# Fitting an antibody to a methionine-rich face of a ferredoxin

Methionines make an awkward surface to grip, because they are greasy, flexible and poor at hydrogen bonding. This site on a 2Fe-2S Rieske-type ferredoxin from Methanocella combined a cluster of them with an arginine and exposed backbone, so an antibody Fv had to accommodate oily and polar groups side by side.

Target sequence: MVYTKVAKTADIQPGTIKGFVIDGKKIAVANVDGQFFSIEDSCPHQKQPLSQGMMMGNVVMCLYHGYRVDLTTGESLNTANERVKTYPAKVEGDDILIDV

Starting antibody: VH: QVQLLESGGKLVKPGGSLRLSCAASGFTLDVLAMIWIRQAPGKGLEWISYIFILSGYTIYADSLMGRFTISRDNAKNSLYLQMNSLRTEDTAVYYCAREGLSKIGNQKYLTGLDHWGQGTLVTVSS VL: DIVMTQSPLSLPVTPGEPASISCRSSQSFRVSKDEYLLEWYLQKPGQSPQLLIYLNSNRASGVPDRFSGSGSGTDFTLKISRVEAEDAGVYYCMQSYVYPYTFGGGTKVEIK

Modelled complex:
Amino acid sequence: MVYTKVAKTADIQPGTIKGFVIDGKKIAVANVDGQFFSIEDSCPHQKQPLSQGMMMGNVVMCLYHGYRVDLTTGESLNTANERVKTYPAKVEGDDILIDV
Amino acid sequence: QVQLLESGGKLVKPGGSLRLSCAASGFTLDVLAMIWIRQAPGKGLEWISYIFILSGYTIYADSLMGRFTISRDNAKNSLYLQMNSLRTEDTAVYYCAREGLSKIGNQKYLTGLDHWGQGTLVTVSS
Amino acid sequence: DIVMTQSPLSLPVTPGEPASISCRSSQSFRVSKDEYLLEWYLQKPGQSPQLLIYLNSNRASGVPDRFSGSGSGTDFTLKISRVEAEDAGVYYCMQSYVYPYTFGGGTKVEIK
Repeated sequence: MVYTKVAKTADIQPGTIKGFVIDGKKIAVANVDGQFFSIEDSCPHQKQPLSQGMMMGNVVMCLYHGYRVDLTTGESLNTANERVKTYPAKVEGDDILIDV
Repeated sequence: QVQLLESGGKLVKPGGSLRLSCAASGFTLDVLAMIWIRQAPGKGLEWISYIFILSGYTIYADSLMGRFTISRDNAKNSLYLQMNSLRTEDTAVYYCAREGLSKIGNQKYLTGLDHWGQGTLVTVSS
Repeated sequence: DIVMTQSPLSLPVTPGEPASISCRSSQSFRVSKDEYLLEWYLQKPGQSPQLLIYLNSNRASGVPDRFSGSGSGTDFTLKISRVEAEDAGVYYCMQSYVYPYTFGGGTKVEIK
């Protein structure tokens, strides 16, 4: 368990998602109504970054292929039994930390 | 001003082929996908295919069984539907439509199928 | 595929009276507290469909405010507060939550 600071809470406004590279891994961090969730920043279809997608509440959609992911679980809405990896996120003070 | 105009619908015998076109004007980057939808006489609406603007990725209705191919020509701002092995149940008005995006502040929203063409009639009959 | 069920199939309405059209889905489309990826379309006689409502409750550009959408879970309603003659046609709901997008079977509104 290794938590890494990725941003300040103010850097990721509610309803937005931002991409990071941490330990060689592409990570997307989203602010869903003040709660932070982190997922693998790679759409399974051709590895497009989900962080460049469109947020719809707790769902992010890849604009390239319409792939839709629940940010809280990593589960696909369009394809049964598909998911993206999730990473634990927490806030300490005004720092966002993720366990990569 | 976004406008969509379908063309190419005509009478075709079963087993034949036909290519439909959709000319787009006023095209903007606020589009997620272009879509073909059909409506058999006296029936409801049935989606046929999607093509995503950013990738060219395509999705087809399973009922088509690989007989139709959607494509686009960005230089001509046009969308095509190649229809092969036509059957009488393919008789319909074929619409092209766009799936829109709206931006409010820094957020984007899906706005549904916000522009439709006028349709082109395909009749498949002996 | 998500199944969309509309009722009634046909709805005769007296001009000036309210109308209500129901759409039920086999699955929820909730994307935020009060937002659902559900659209309503009107196809007037001899015309292509036109967007009325997106995200369950937002009127598209140019749509009169007598049209309103509401609902939650799997049950959605389009209301017309005072029907006018130009409102005649077939109304369709559509889910845009997952591919393939699917339409309801339509509700024909006729002006008596």

All structures and outcomes here were computed, and none was measured in a lab. Residues are numbered sequentially along each chain.

In the starting model, CDR-H3 lay across target Met54, Met56 and Met61, while CDR-H2 covered target Leu63 to Gly66. CDR-L1 met target Asn58, and CDR-L3 met target Arg68, Leu77 and Asn78.

## The light-chain loops

The first step put asparagine in place of light-chain Asp34, in CDR-L1, and the design ranked higher. Neither residue made steady contact with the target, so the contacts did not explain the benefit of removing this charge. The edit entered the working design.

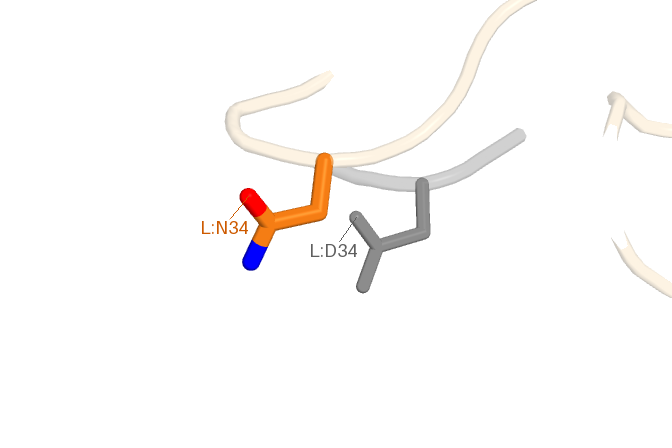
Asparagine (orange) in place of light-chain Asp34 (gray), with no target residue (blue elsewhere) close enough to draw. Here and below, any dashes link polar atoms that lie close in one sampled model; the discussion ignores those that don't recur across predictions.

The next step combined isoleucine in place of heavy-chain Asn106 with glycine, serine and leucine in place of light-chain Ser96, Tyr97 and Tyr99. It came out far behind in the prediction, with no reliable placement on the target. The original CDR-L3 residues had all hydrogen-bonded to target Arg68. Stripping their rings and adding a flexible glycine may have loosened that loop, though no edit could be blamed individually.

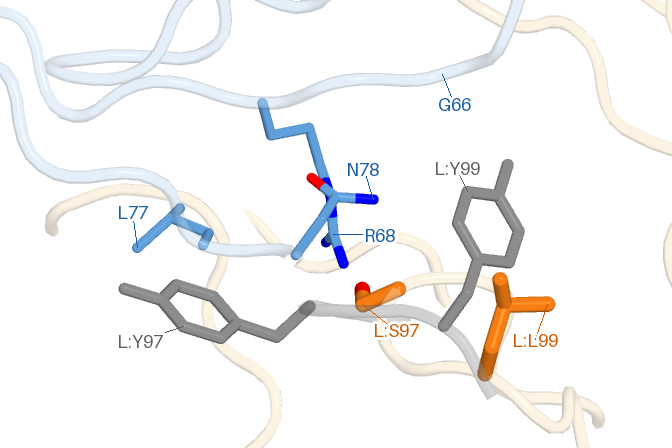
Leucine and serine in place of light-chain Tyr99 and Tyr97, with target Gly66, Arg68, Leu77 and Asn78.

## CDR-H3 and the methionines

Leucine, phenylalanine and tryptophan went in place of heavy-chain Ile53, Leu101 and Tyr109, along with lysine in place of light-chain Asn58. Predicted affinity increased, and all four were carried forward. Heavy-chain Trp109 covered target Gly57 as well as Met56, plausibly because a broad ring can lie flat against glycine's exposed backbone. The other new residues made no steady contact, but heavy-chain Asn106 gained a hydrogen bond to the backbone of target Pro14. This step alone could not apportion the credit.

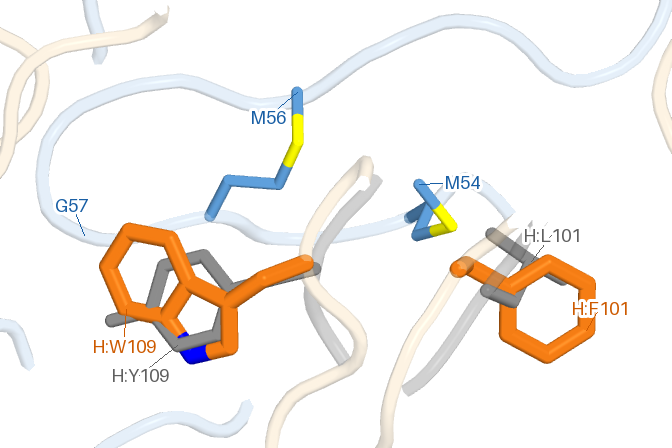
Tryptophan and phenylalanine in place of heavy-chain Tyr109 and Leu101, with target Met54, Met56 and Gly57.

## Around the rim

With methionine in place of light-chain Val98, the modelled interaction got weaker. Valine had rested against target Leu77 and Asn78, whereas methionine kept only Leu77. A short, branched side chain seemed to fit this corner of CDR-L3 better.

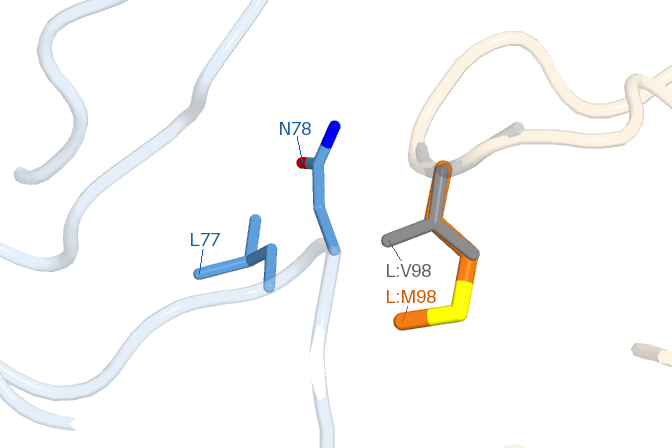
Methionine in place of light-chain Val98, beside target Leu77 and Asn78.

Serine in place of heavy-chain Leu29 left the ranking essentially unchanged. This CDR-H1 position had no steady hold on the target in either form, and the working design kept leucine.

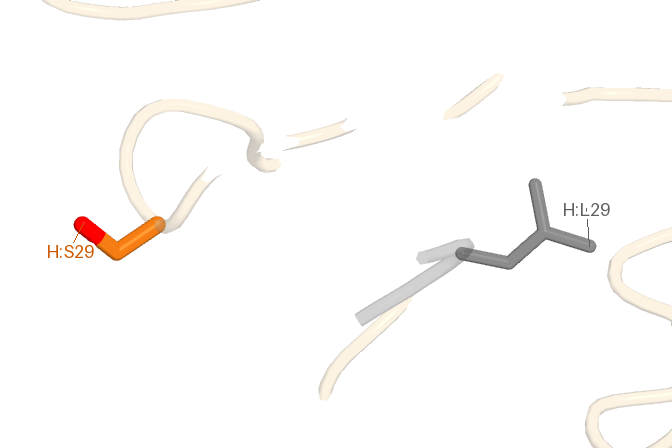
Serine in place of heavy-chain Leu29, with the old binder overlaid on the new pose and no target residue nearby.

Asparagine, phenylalanine and alanine in place of heavy-chain Asp30, Leu32 and Thr58, plus aspartate in place of light-chain Asn34, were predicted to destabilize the complex greatly. Of these positions, only heavy-chain Leu32 had even grazed the target, at Met61 and Leu63. Undoing the first step may have contributed, but the contacts explained little.

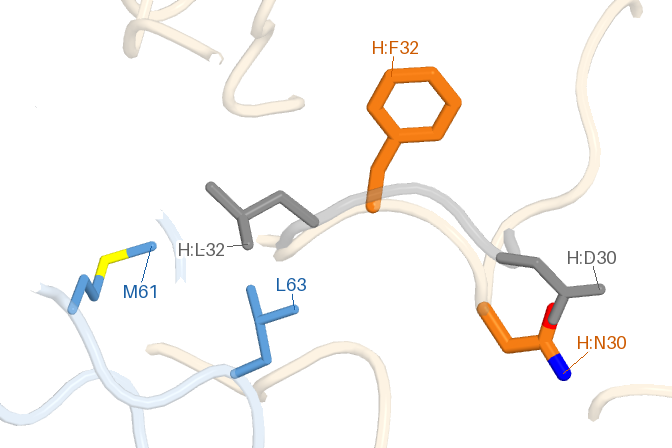
Phenylalanine and asparagine in place of heavy-chain Leu32 and Asp30, with target Met61 and Leu63.

Isoleucine in place of light-chain Val31, in CDR-L1, ranked lower. It kept the backbone hydrogen bond to target Asn58 and the contact with target Val59, and even reached target Met56. Elsewhere, heavy-chain contacts with target Tyr64 and Met55 were lost, suggesting that the added bulk shifted the fit.

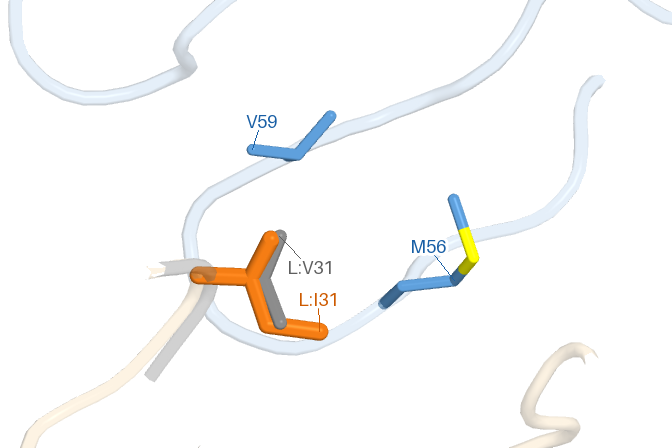
Isoleucine in place of light-chain Val31, beside target Met56 and Val59.

## Along the target from Leu63 to Arg68

Glutamate, isoleucine and proline in place of heavy-chain Leu32, Phe52 and Leu54, with methionine in place of light-chain Ser96, came out far behind in the prediction. No trustworthy arrangement of the complex emerged. Heavy-chain Phe52 had spanned target Leu63 to Gly66, and heavy-chain Leu54 had leaned on target Tyr64. A proline in CDR-H2 or a charge beside greasy residues could each have been disruptive.

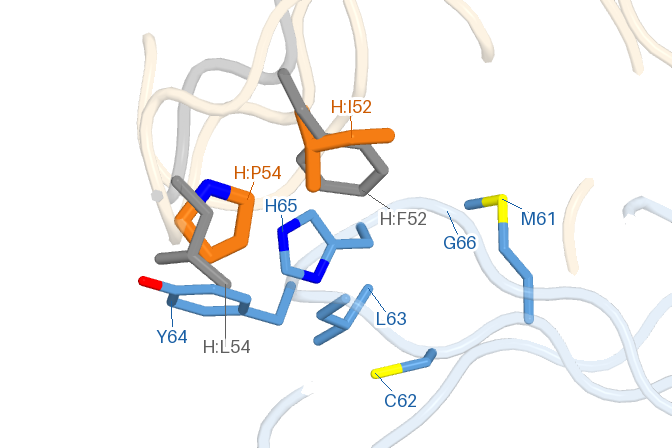
Isoleucine and proline in place of heavy-chain Phe52 and Leu54, with target Met61 through Gly66.

Tried alone, phenylalanine in place of heavy-chain Leu32 decreased predicted affinity. Leucine's faint touch on target Met61 and Leu63 disappeared, and heavy-chain Leu54 and Leu110 lost target Tyr64 and Met54, respectively. The rigid ring probably disturbed its neighbours.

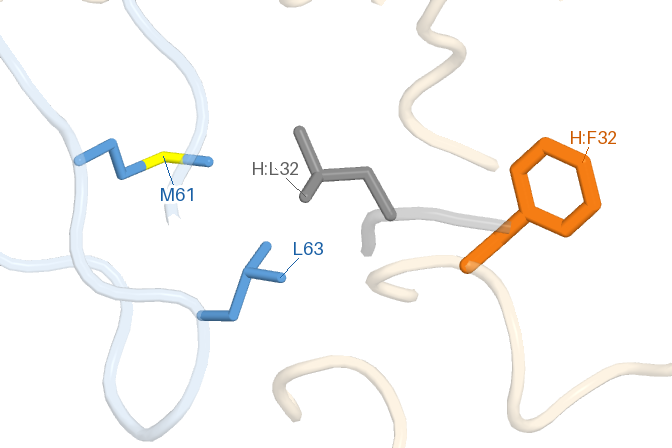
Phenylalanine in place of heavy-chain Leu32, near target Met61 and Leu63.

Tryptophan in place of light-chain Tyr97 came out about level and was not kept. It added contact with target Val59 while retaining target Leu77 and the hydrogen bond to target Arg68. That bond came from the antibody's backbone, which may be why either ring served.

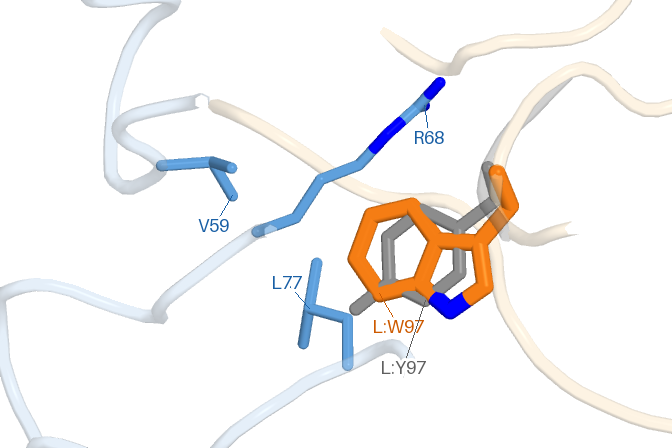
Tryptophan in place of light-chain Tyr97, with target Val59, Arg68 and Leu77.

Glutamate in place of heavy-chain Leu54, with leucine and glutamine in place of light-chain Tyr97 and Tyr99, weakened the modelled interaction. The hydrogen bonds to target Arg68 survived. However, glutamate lost target Tyr64, and glutamine lacked the ring's packing against target Gly66 and Arg68, hinting that hydrogen bonds alone were not enough.

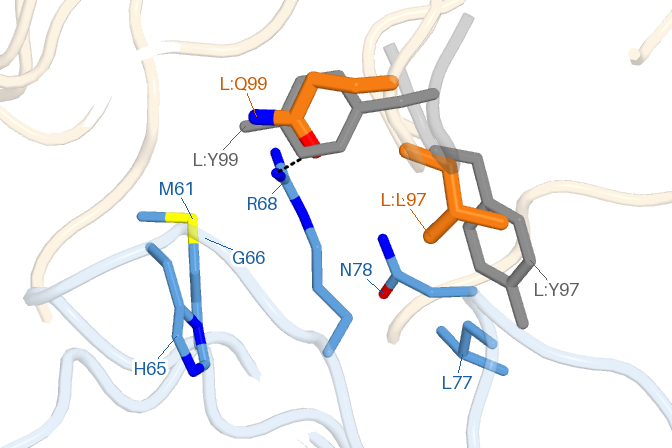
Glutamine and leucine in place of light-chain Tyr99 and Tyr97, with target residues including Gly66, Arg68 and Leu77.

## CDR-H3 over target Met56 and Gly57

With tyrosine back in place of heavy-chain Trp109, predicted affinity decreased sharply. The smaller ring left target Met56 and Gly57 and only brushed Met54, while heavy-chain Asn106 lost its bond to target Pro14. This reversal isolated tryptophan's value in the working design, where it perhaps steadied the whole loop.

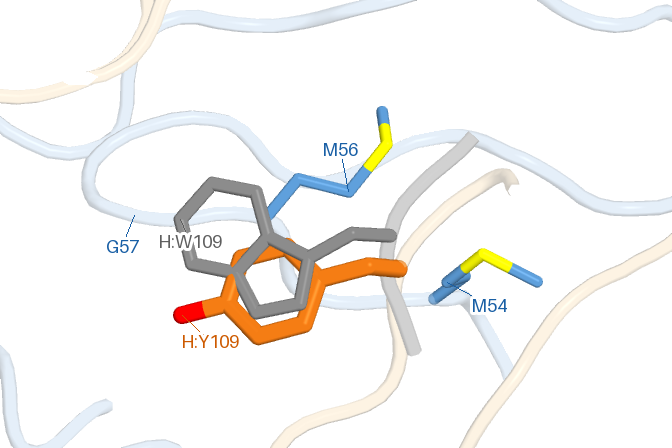
Tyrosine in place of heavy-chain Trp109, with target Met54, Met56 and Gly57.

Glycine and leucine in place of heavy-chain Gln107 and Trp109, with serine in place of light-chain Val98, ranked far lower. Glutamine had touched target Gly15, Met55 and Met56 and hydrogen-bonded to the Gly57 backbone. Glycine kept almost none of that, leucine found no steady partner, and serine merely skimmed target Leu77. The smaller side chains apparently surrendered too much surface.

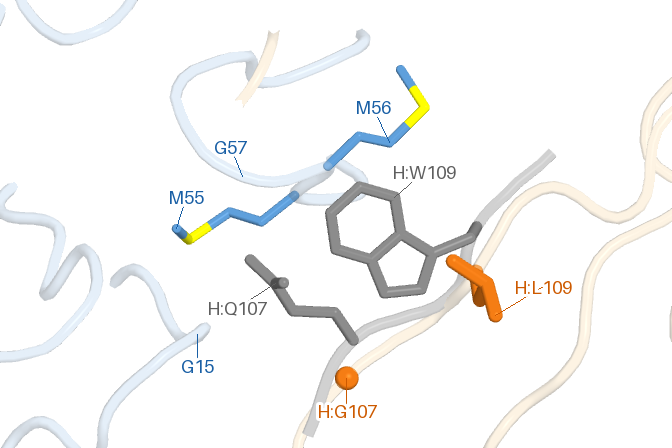
Glycine and leucine in place of heavy-chain Gln107 and Trp109, with target Gly15, Met55, Met56 and Gly57.

## The CDR-H2 and CDR-L1 flanks

Isoleucine and proline went in place of heavy-chain Phe52 and Tyr57, and tyrosine and asparagine in place of light-chain Leu37 and Tyr99. The design fell far behind in the prediction, and its position on the target became uncertain. The replaced residues had supported target His65, Met56 and Arg68, so several footholds may have gone at once.

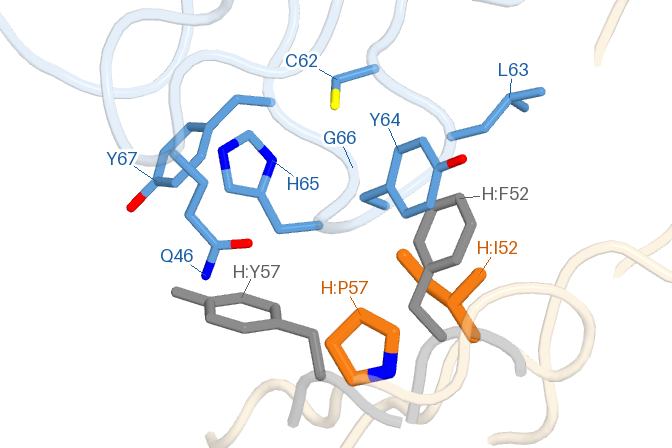
Isoleucine and proline in place of heavy-chain Phe52 and Tyr57, overlaid on the earlier pose, with target Gln46 and Cys62 through Tyr67.

Proline in place of light-chain Val31 was predicted to destabilize the complex severely. The backbone hydrogen bond to target Asn58 and the packing against target Val59 both vanished, and a new salt bridge from light-chain Arg30 to target Asp70 did not compensate. Proline lacks an amide hydrogen and restricts the backbone, so it probably reshaped the loop.

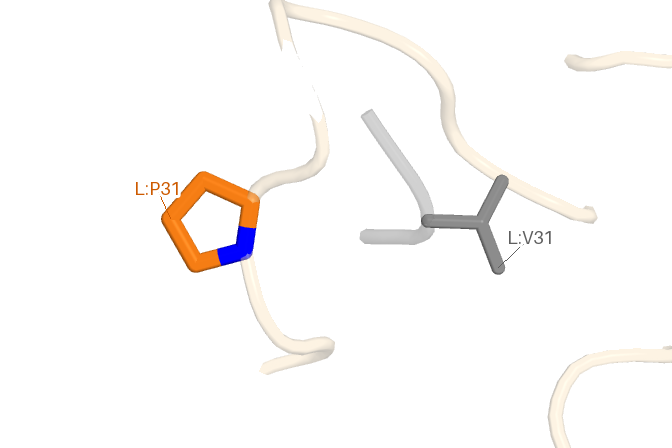
Proline in place of light-chain Val31, with the old binder overlaid on the new pose and no target residue nearby.

Serine and leucine in place of heavy-chain Leu29 and Phe52, with leucine in place of light-chain Val31, strengthened the modelled interaction and gave a new working design. Heavy-chain Leu52 held only target His65, and light-chain Leu31 kept target Val59 without the backbone bond to Asn58. Heavy-chain Leu32 and Phe101 gained contact with target Met54, although Phe101 had also done so in lower-ranked designs. The antibody may have settled better overall, but no single edit could be credited.

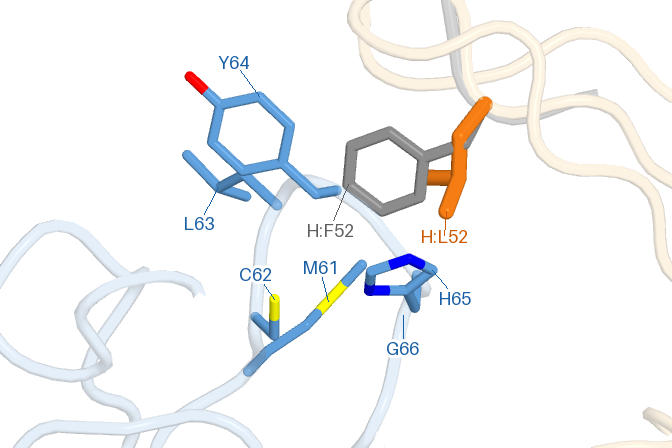
Leucine in place of heavy-chain Phe52, with target Met61 through Gly66.

Threonine in place of heavy-chain Leu52 ranked lower and was dropped. It kept target His65 and added both packing against target Tyr64 and a hydrogen bond to that residue's backbone. The contacts therefore did not explain the loss, though burying a hydroxyl can cost more than its bond repays.

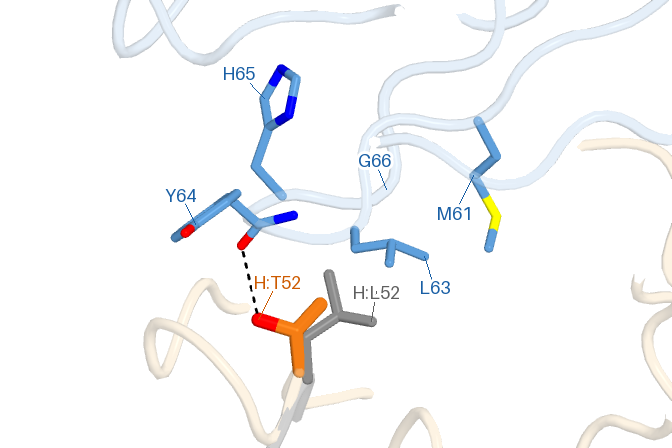
Threonine in place of heavy-chain Leu52, with target Met61 and Leu63 through Gly66.

## What this surface wants

The best design came from steps one, three and sixteen. It ranked far higher than the start and had a confidently predicted interface.

Final antibody: VH: QVQLLESGGKLVKPGGSLRLSCAASGFTSDVLAMIWIRQAPGKGLEWISYILLLSGYTIYADSLMGRFTISRDNAKNSLYLQMNSLRTEDTAVYYCAREGFSKIGNQKWLTGLDHWGQGTLVTVSS VL: DIVMTQSPLSLPVTPGEPASISCRSSQSFRLSKNEYLLEWYLQKPGQSPQLLIYLNSKRASGVPDRFSGSGSGTDFTLKISRVEAEDAGVYYCMQSYVYPYTFGGGTKVEIK

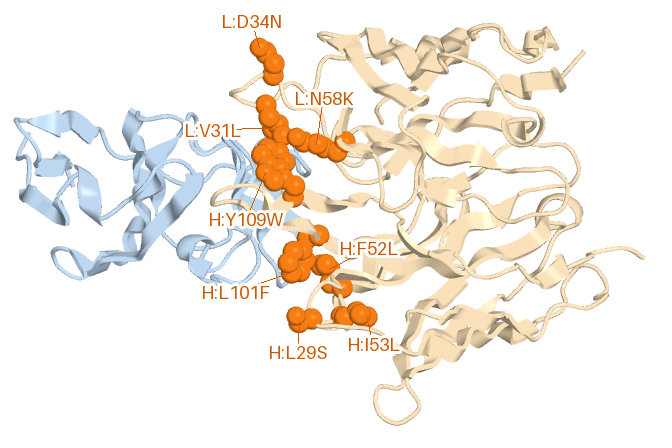
The final complex, with the target pale blue, the antibody pale orange and side chains changed from the start as orange spheres.

The predictions favored a hydrophobic cover over the target's methionines, with tryptophan at heavy-chain 109 accompanied by heavy-chain Phe101 and Leu110. Beside them, the amides of heavy-chain Asn106 and Gln107 bonded to exposed target backbone. Target Arg68 was met by CDR-L3 backbone and light-chain Tyr99 and Tyr101, while light-chain Ser32 and Lys33 supplied polar partners for target Asp33.

On the flanks, the predictions preferred moderately sized nonpolar side chains: leucine at heavy-chain 32, 52 and 54, valine at light-chain 98, and leucine at light-chain 31 in the combination tested. They disfavored shrinking heavy-chain Trp109, putting a ring at heavy-chain 32, and designs that placed proline in contacting loops or removed several interface aromatics together. An extra contact or hydrogen bond did not by itself assure higher predicted affinity.